The binder covered a largely hydrophobic helical face, with basic residues at either end, on the antitoxin Xre/MbcA/ParS-like toxin-binding domain-containing protein from Hymenobacter.

Target sequence: MSTPDLKLLLTTPNVSAYYDSSNDWLYLNWHGELDLDRLRKSCLQIVLCLVARRYKRILNDNTDLTKATPDVVPWLATELLPYMKLVGIEYMAWILSPNLDVQNEAEAALEEITKPVVAVFEDMASAYEWLSSVNFQPPGMLTSSGGLDQIMSVLKNRIMHLGGKMW

Starting minibinder, 67 residues: MFNEPGADWYARLIAPSGNVYVLGYDDDDEDPLPALMAKLAAIDDDDGDDDAEYDVTFYDTEEEALA

A model of the two together, with the target as the first chain:
């Protein structure tokens, strides 16, 4: 079970997601071997958690991720991260996998991302310190975001602007 | 329909109103986000506070989600 500061929200074969009540952020611990199909399946449950409760900060831990196919990180950057901004995420600390191919793919894909703010780290301590120290303001565009209906309205509007297909 | 074909996993959402929604999902759906969005859009719960949080719990079977 989780430590006293962590509440387990979900577990899939490739991710355990926790609410960190001491820091008020979402902690994602990815592990094992990941391909796009497994990623999409895990992300569906993560999205449901994000809709249920708003988070501003994510600690995205890939230190136990041993392998990922080349399409995983590009998919996250193009298909998932824009949604995270819409649901209120402002900062993400991305802890790199020790697998050098996965590291290189992450660094390349994340270089072009401006929203949410993603910072990349090689170790937990540096990521934790940075994420604890970020100075954030209430989001101006989503200041009234609240319950499920409001978040769903924002996501539905995005789908309409993209021509109806998101993933 | 009362008897959905076997889904791979289920989400139970409890609104602040106390209303319960059980959504079933398949792991091999080709376009899973549109399916997720369609099922979430069907939830019409006006009793909730704008800032209220929903309880989400995940189950492997419908029986567990409905218990």
């Amino acid at each position: 079970m989780s430590t006293p500061d962590l509440k387990l929200l979900l577990t899939t074969p490739n991710v355990s997601a926790y609410y960190d009540s001491s820091n008020d952020w979402l902690y994602l611990n990815w592990h094992g071997e990941l391909d796009l199909d497994r990623l999409r399946k895990s992300c569906l449950q993560i999205v449901l958690c994000l809709v249920a409760r708003r988070y501003k900060r994510i600690l995205n831990d890939n230190t136990d991720l041993t392998k990922a196919t080349p399409d995983v990180v590009p998919w996250l950057a193009t298909e998932l991260l824009p949604y995270m901004k819409l649901v209120g995420i402002e900062y993400m600390a991305w802890i790199l996998s020790p697998n050098l191919d996965v590291q290189n793919e992450a660094e390349a894909a994340l270089e072009e991302i401006t929203k949410p703010v993603v910072a990349v780290f090689e170790d937990m301590a540096s990521a934790y310190e940075w994420l604890s120290s970020v100075n954030f303001q209430p989001p101006g565009m989503l200041t009234s975001s609240g319950g499920l209906d409001q978040i769903m309205s924002v996501l539905k509007n995005r789908i309409m602007h993209l021509g109806g297909k998101m993933w | 329909m009362f008897n959905e074909p076997g889904a791979d996993w289920y989400a139970r959402l409890i609104a602040p109103s106390g209303n319960v929604y059980v959504l079933g999902y398949d792991d091999d759906d080709e376009d899973p986000l549109p399916a997720l969005m369609a099922k979430l859009a069907a939830i019409d719960d006006d009793d909730g506070d704008d800032d209220a949080e929903y309880d989400v719990t995940f189950y492997d079977t419908e029986e567990e989600a409905l218990a």

Target Leu44, Leu48 and Ala52 ran down the middle of this face, between Lys41 at one end and Arg53 and Arg54 at the other. The starting design, the first incumbent, laid its sheet and first helix across them. All structures and binding changes here were computed, not measured.

## Round 1: positions 27, 36, 43

The predicted effect of Asp27→Glu, Leu36→Phe and Ile43→Gln on affinity was detrimental. Binder Leu36 had rested against target Leu44 and Leu48, and binder Asp27 had made a backbone hydrogen bond with target Lys41. The variant had no reliable pose, so crowding by the phenyl ring was only a possibility.

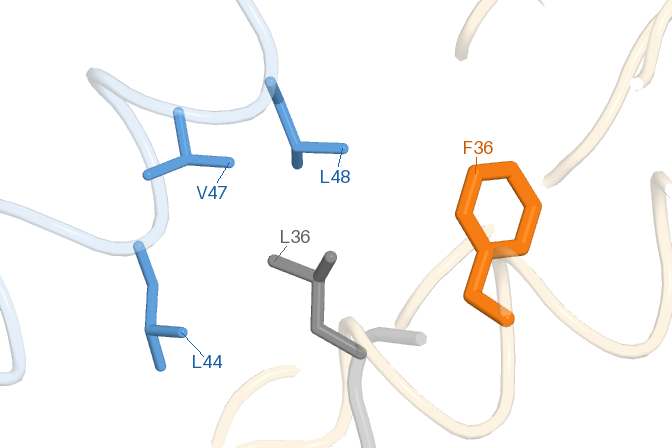
Leu36→Phe laid onto the earlier pose, with the old side chain gray, the new one orange, and target Leu44, Val47 and Leu48 blue. Each close-up shows one of several predicted models, with close polar atoms joined by dashes; a bond that most other predictions lack is treated as absent in the text.

## Round 2: positions 9, 32, 64

Applied to the incumbent, Trp9→Phe, Pro32→Ala and Glu64→Ala were predicted to weaken binding. Binder Trp9 had spanned target Leu44, Gln45 and Leu48, with binder Pro32 also meeting the first of these. The variant could not be placed confidently, but a smaller ring would plausibly cover less of that patch.

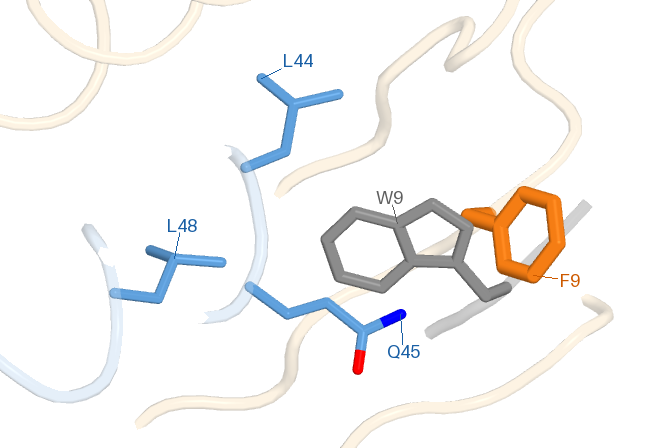
Trp9→Phe beside target Leu44, Gln45 and Leu48.

## Round 3: positions 9, 41, 53

With Trp9→Gln, Ala41→Asp and Glu53→Leu, modelled binding suffered badly. No dependable pose emerged. Losing the indole and losing binder Glu53's salt bridge to target Arg53 were both likely costs.

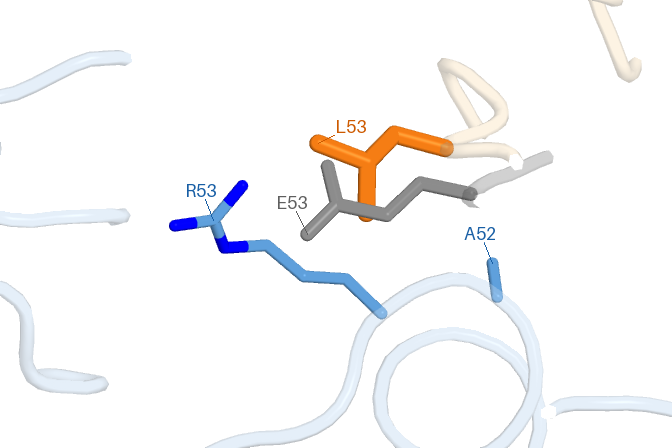
Glu53→Leu beside target Ala52 and Arg53.

## Round 4: positions 9, 33, 49

The expected effect of Trp9→His, Leu33→Gln and Asp49→Phe on affinity was strongly detrimental. Binder Leu33 had lain against target Tyr83 and Trp167, while binder Asp49 had no regular partner. The new pose was uncertain; polar groups at binder positions 9 and 33 probably suited their greasy surroundings poorly.

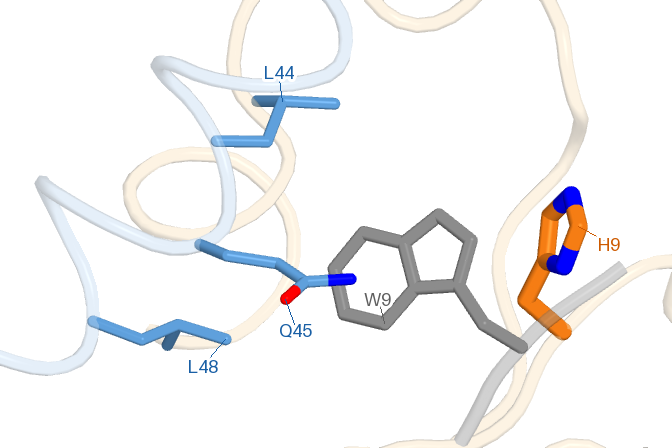
Trp9→His laid onto the earlier pose, with target Leu44, Gln45 and Leu48.

## Round 5: positions 27, 32, 33

In this binder, Asp27→Ser, Pro32→Val and Leu33→Phe were predicted to impair binding. The original residues had met target Lys41, Leu44 and the Tyr83/Trp167 pair, respectively. Without a trustworthy pose, the lost charge could not be separated from the altered packing.

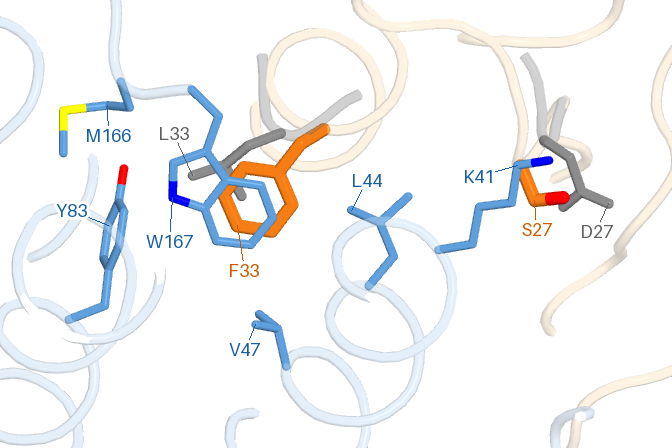
Leu33→Phe and Asp27→Ser laid onto the earlier pose, with target Lys41, Leu44, Tyr83 and Trp167.

## Round 6: positions 9, 37, 42

After Trp9→Phe, Met37→Phe and Ala42→Glu, computed binding declined. Binder Met37 had nestled among target Met152, Leu155 and Ile159. A rigid ring may have fitted there less well, but the indole was also gone and the pose unresolved.

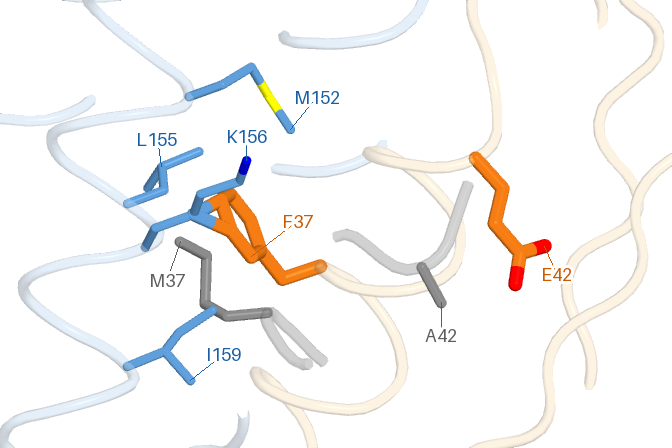
Met37→Phe and Ala42→Glu with target Met152, Leu155, Lys156 and Ile159.

## Round 7: positions 36, 50, 56

For Leu36→Val, Asp50→Ser and Val56→Glu, the predicted effect on affinity was a large loss. Binder Val56 had sat on target Ala52, whereas binder Asp50 only grazed target Gly146 and Gly147. No firm pose resulted. Burying a carboxylate at binder position 56 would be expensive, and shortening position 36 may have added to the cost.

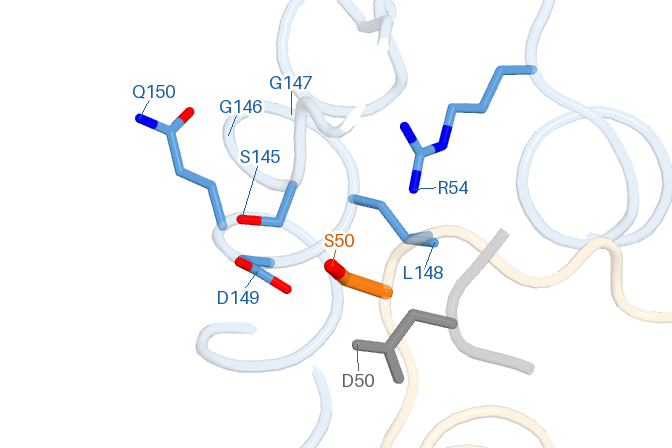
Asp50→Ser near target Arg54, Gly146 and Gly147.

## Round 8: positions 25, 44, 56

Applied together, Tyr25→Val, Asp44→Arg and Val56→Leu were predicted to strengthen binding greatly, and this variant became the incumbent. Binder Leu56 reached target Leu48 and Cys49 as well as Ala52, apparently filling space that valine could not. Binder Arg44, unlike the aspartate, lay against target Val51 and hydrogen-bonded to its backbone. Binder position 25 stayed marginal.

The pose shifted, bringing binder Ala11, Leu33 and Met37 onto target Leu48, Leu44 and Tyr83, respectively. Some contacts lapsed, including that of binder Leu36 with target Leu48. No single replacement could take the credit.

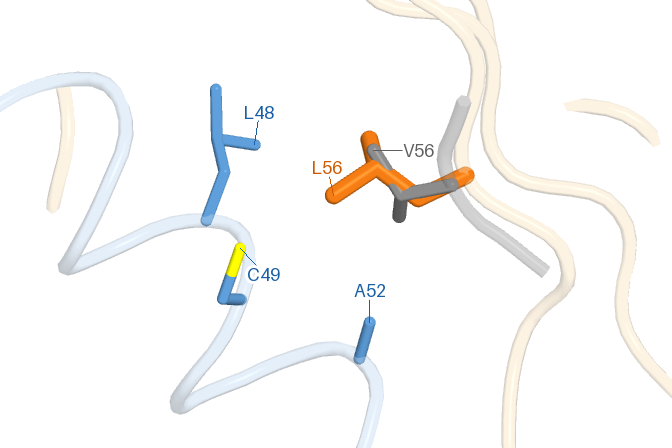
Val56→Leu beside target Leu48, Cys49 and Ala52.

## Round 9: positions 10, 23, 27

With Tyr10→Arg, Leu23→Met and Asp27→Leu, predicted binding fell sharply. Binder Asp27 had leaned on target Lys41, binder Leu23 had skimmed target Leu48, and binder Tyr10 had no lasting contact. These modest contacts did not explain so large a loss, and the variant had no credible pose.

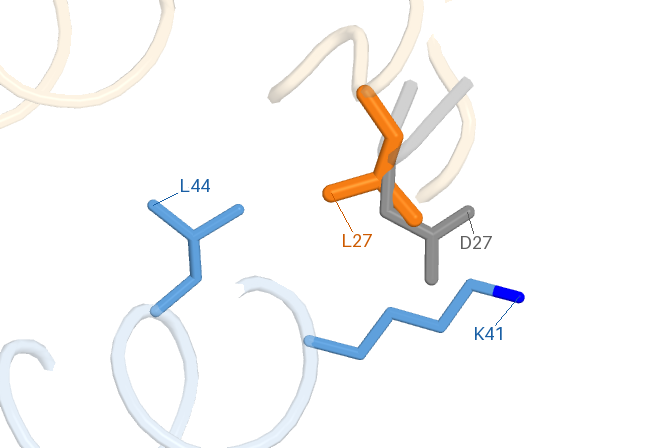
Asp27→Leu beside target Lys41 and Leu44.

## Round 10: positions 36, 42, 53

The computed effect of Leu36→Met, Ala42→Gln and Glu53→Asp on affinity was severely detrimental. Binder Asp53 kept the salt bridge to target Arg53, while binder position 36 traded target Leu44 for Leu48. As the pose moved, binder Ala11 and Met37 left target Leu48 and Tyr83, respectively, suggesting disturbed central packing.

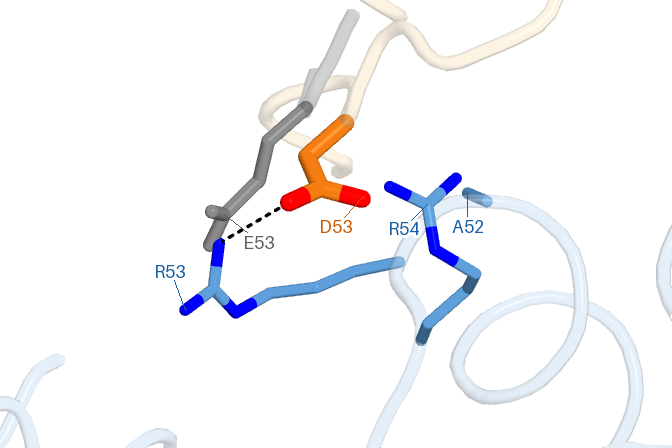
Glu53→Asp near target Ala52, Arg53 and Arg54, with the old binder laid onto the new pose.

## Round 11: positions 2, 30, 42

Made in the incumbent, Phe2→Lys, Glu30→Asp and Ala42→Glu were predicted to weaken binding. Binder Asp30 gained a backbone hydrogen bond with target Arg40, which the glutamate had only brushed. The other two positions stayed off the interface, so the contacts left the loss unexplained.

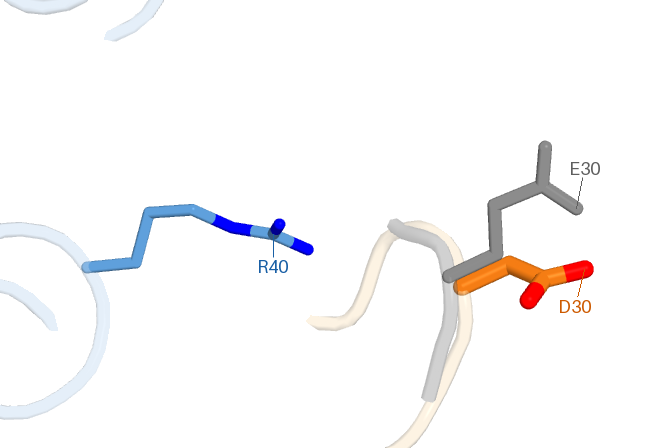
Glu30→Asp beside target Arg40.

## Round 12: positions 27, 42, 44

After Asp27→Leu, Ala42→Glu and Arg44→Trp, modelled binding suffered. In a shifted pose, binder Trp44 spread over target Val51, Arg54, Val87 and Ile151 but lacked arginine's hydrogen bond. Binder Leu27 still met target Lys41, now without a complementary charge. The added packing may not have repaid those polar losses.

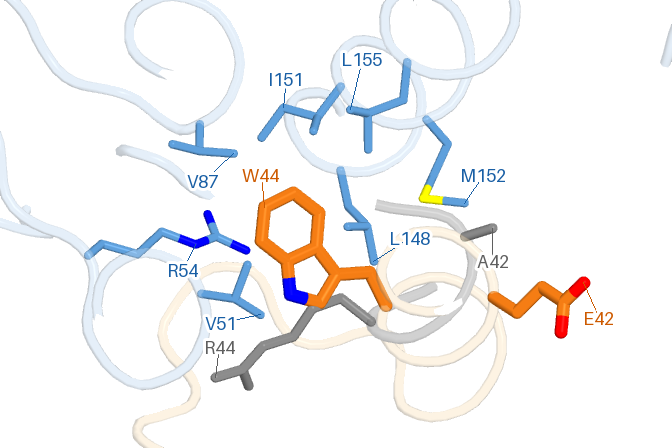
Arg44→Trp and Ala42→Glu with target Val51, Arg54, Val87 and Ile151.

## Round 13: positions 30, 37, 44

The expected effect of Glu30→Asp, Met37→Phe and Arg44→Asp on affinity was about neutral, and the incumbent stayed. Binder Asp44 lost contact with the target, but binder Phe37 added target Ile159 and binder Asp30 made a backbone hydrogen bond with target Arg40. A shift brought binder Leu36 onto target Val47 and Leu48 and took binder Leu33 off target Tyr83. Either gains offset losses or the arginine mattered little.

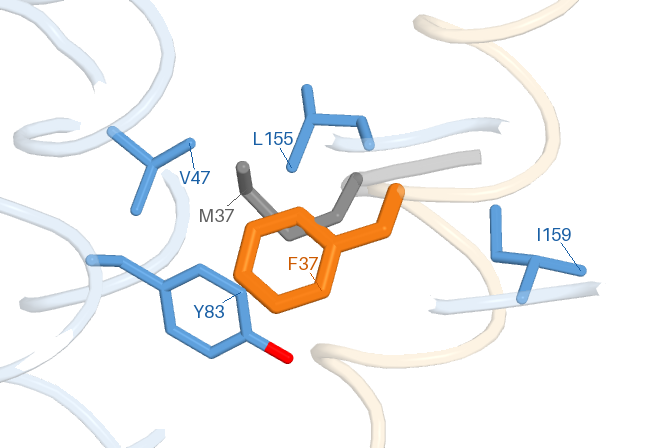
Met37→Phe near target Val47, Tyr83 and Ile159, with the old binder laid onto the new pose.

## Round 14: positions 25, 44, 53

Applied to this binder, Val25→Trp, Arg44→Leu and Glu53→Phe were predicted to be detrimental to binding. The pose moved, and binder Trp25 settled against target Leu44. The new leucine and phenylalanine still met target Val51 and Arg53, respectively, but without the hydrogen bond and salt bridge. Nonpolar contact seemed a poor substitute at this charged edge.

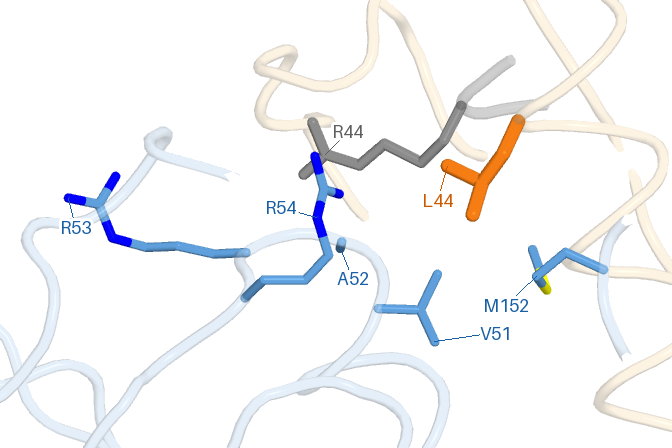
Arg44→Leu near target Val51, Ala52, Arg53 and Arg54.

## Round 15: positions 2, 28, 32

With Phe2→Trp, Asp28→Gln and Pro32→Ala, predicted binding improved, giving a new incumbent. Binder Ala32 kept proline's contact with target Leu44, binder Gln28 only brushed target Arg40 and Lys41, and binder Trp2 had no stable partner. The gains lay elsewhere: binder Asp27 made a backbone hydrogen bond with target Arg40, and binder Leu36 reached target Val47 and Leu48. Removing proline may have let the helix settle, though that replacement was not isolated.

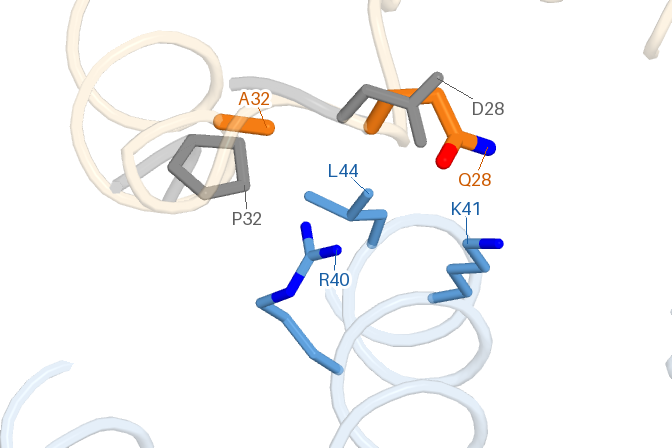
Pro32→Ala and Asp28→Gln with target Arg40, Lys41 and Leu44.

## Round 16: positions 29, 30, 34

For Asp29→Trp, Glu30→Trp and Pro34→Tyr, the modelled effect on affinity was a large loss. All the new rings found partners, with binder Trp29 meeting target Arg40, Cys43, Leu44, Trp75 and Leu80. However, the pose shifted, and binder Asp27 and position 29 lost their backbone hydrogen bonds with target Arg40. The bulk may have displaced a well-seated loop.

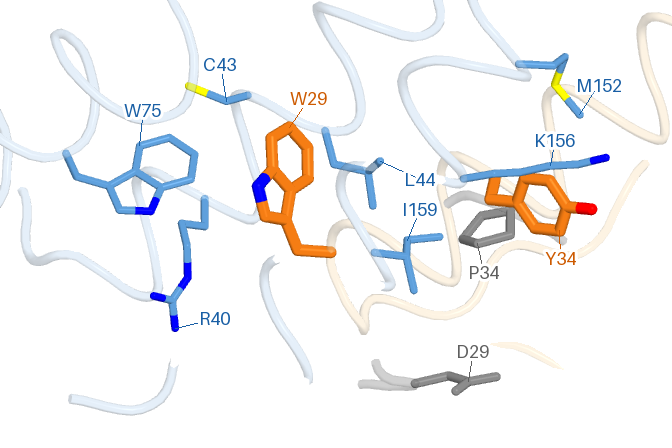
Asp29→Trp and Pro34→Tyr near target Arg40, Trp75 and Met152, with the old binder laid onto the new pose.

## Round 17: positions 4, 44, 56

In the incumbent, Glu4→Arg, Arg44→Asp and Leu56→Val were predicted to reduce binding. Binder Val56 kept target Ala52 but lost Leu48 and Cys49, binder Asp44 gave up target Val51, and binder position 4 stayed clear. Since Arg44→Asp had been tolerated in round 13, albeit in different company, the shorter side chain at 56 was the likelier cause.

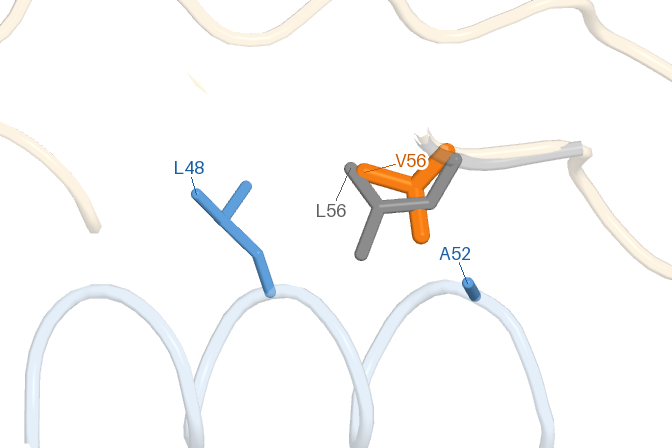
Leu56→Val near target Leu48 and Ala52, with the old binder laid onto the new pose.

## Round 18: positions 9, 37, 44

After Trp9→Asn, Met37→Val and Arg44→Phe, computed binding suffered heavily. Binder positions 9 and 37 lost their hold on the target. The pose was different altogether, with binder Phe44 lying by target Arg40, Trp75 and Leu80 instead of Val51. Losing the central anchors probably allowed that rearrangement.

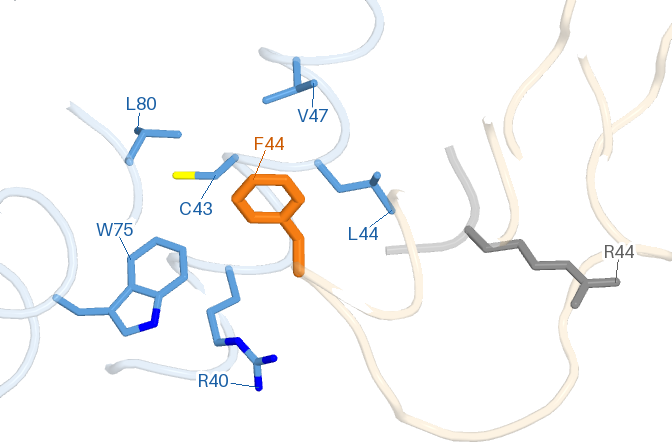
Arg44→Phe near target Arg40, Leu44, Trp75 and Leu80, with the old binder laid onto the new pose.

## What the predictions favored

The round 15 design was the best overall, with far better predicted binding than the start and a confidently modelled interface. It carried Phe2→Trp, Tyr25→Val, Asp28→Gln, Pro32→Ala, Asp44→Arg and Val56→Leu.

Final sequence: MWNEPGADWYARLIAPSGNVYVLGVDDQDEDALPALMAKLAAIRDDDGDDDAEYDLTFYDTEEEALA

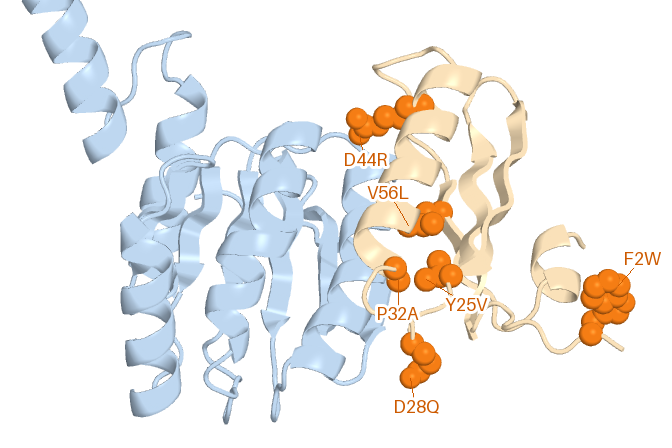
The final complex, with the target pale blue, the binder pale orange and side chains that differ from the start as orange spheres.

The predictions favored continuous hydrophobic cover over target Leu44, Val47, Leu48, Val51 and Ala52. On the binder's sheet, that meant tryptophan at 9, leucine at 56 and an aromatic at 58, though the last was never varied. On its helix, it meant a small Ala32 followed by Leu33, Leu36, Met37 and Leu40.

At the edges they favored polar partners: binder Asp27 and Asp29 by target Arg40 and Lys41, an acid at binder 53 for target Arg53, and backbone pairing between binder Tyr54 and target Ala52. The case for binder Arg44 was weaker, since it ended near the like charge of target Arg54.

They disfavored combinations that replaced binder Trp9 or Leu36, shortened or charged position 56, removed the acids at 27 or 53, or loaded the loop at 29 and 30 with aromatics. Extra bulk was generally not predicted to pay when it came at the expense of hydrogen bonds or a salt bridge.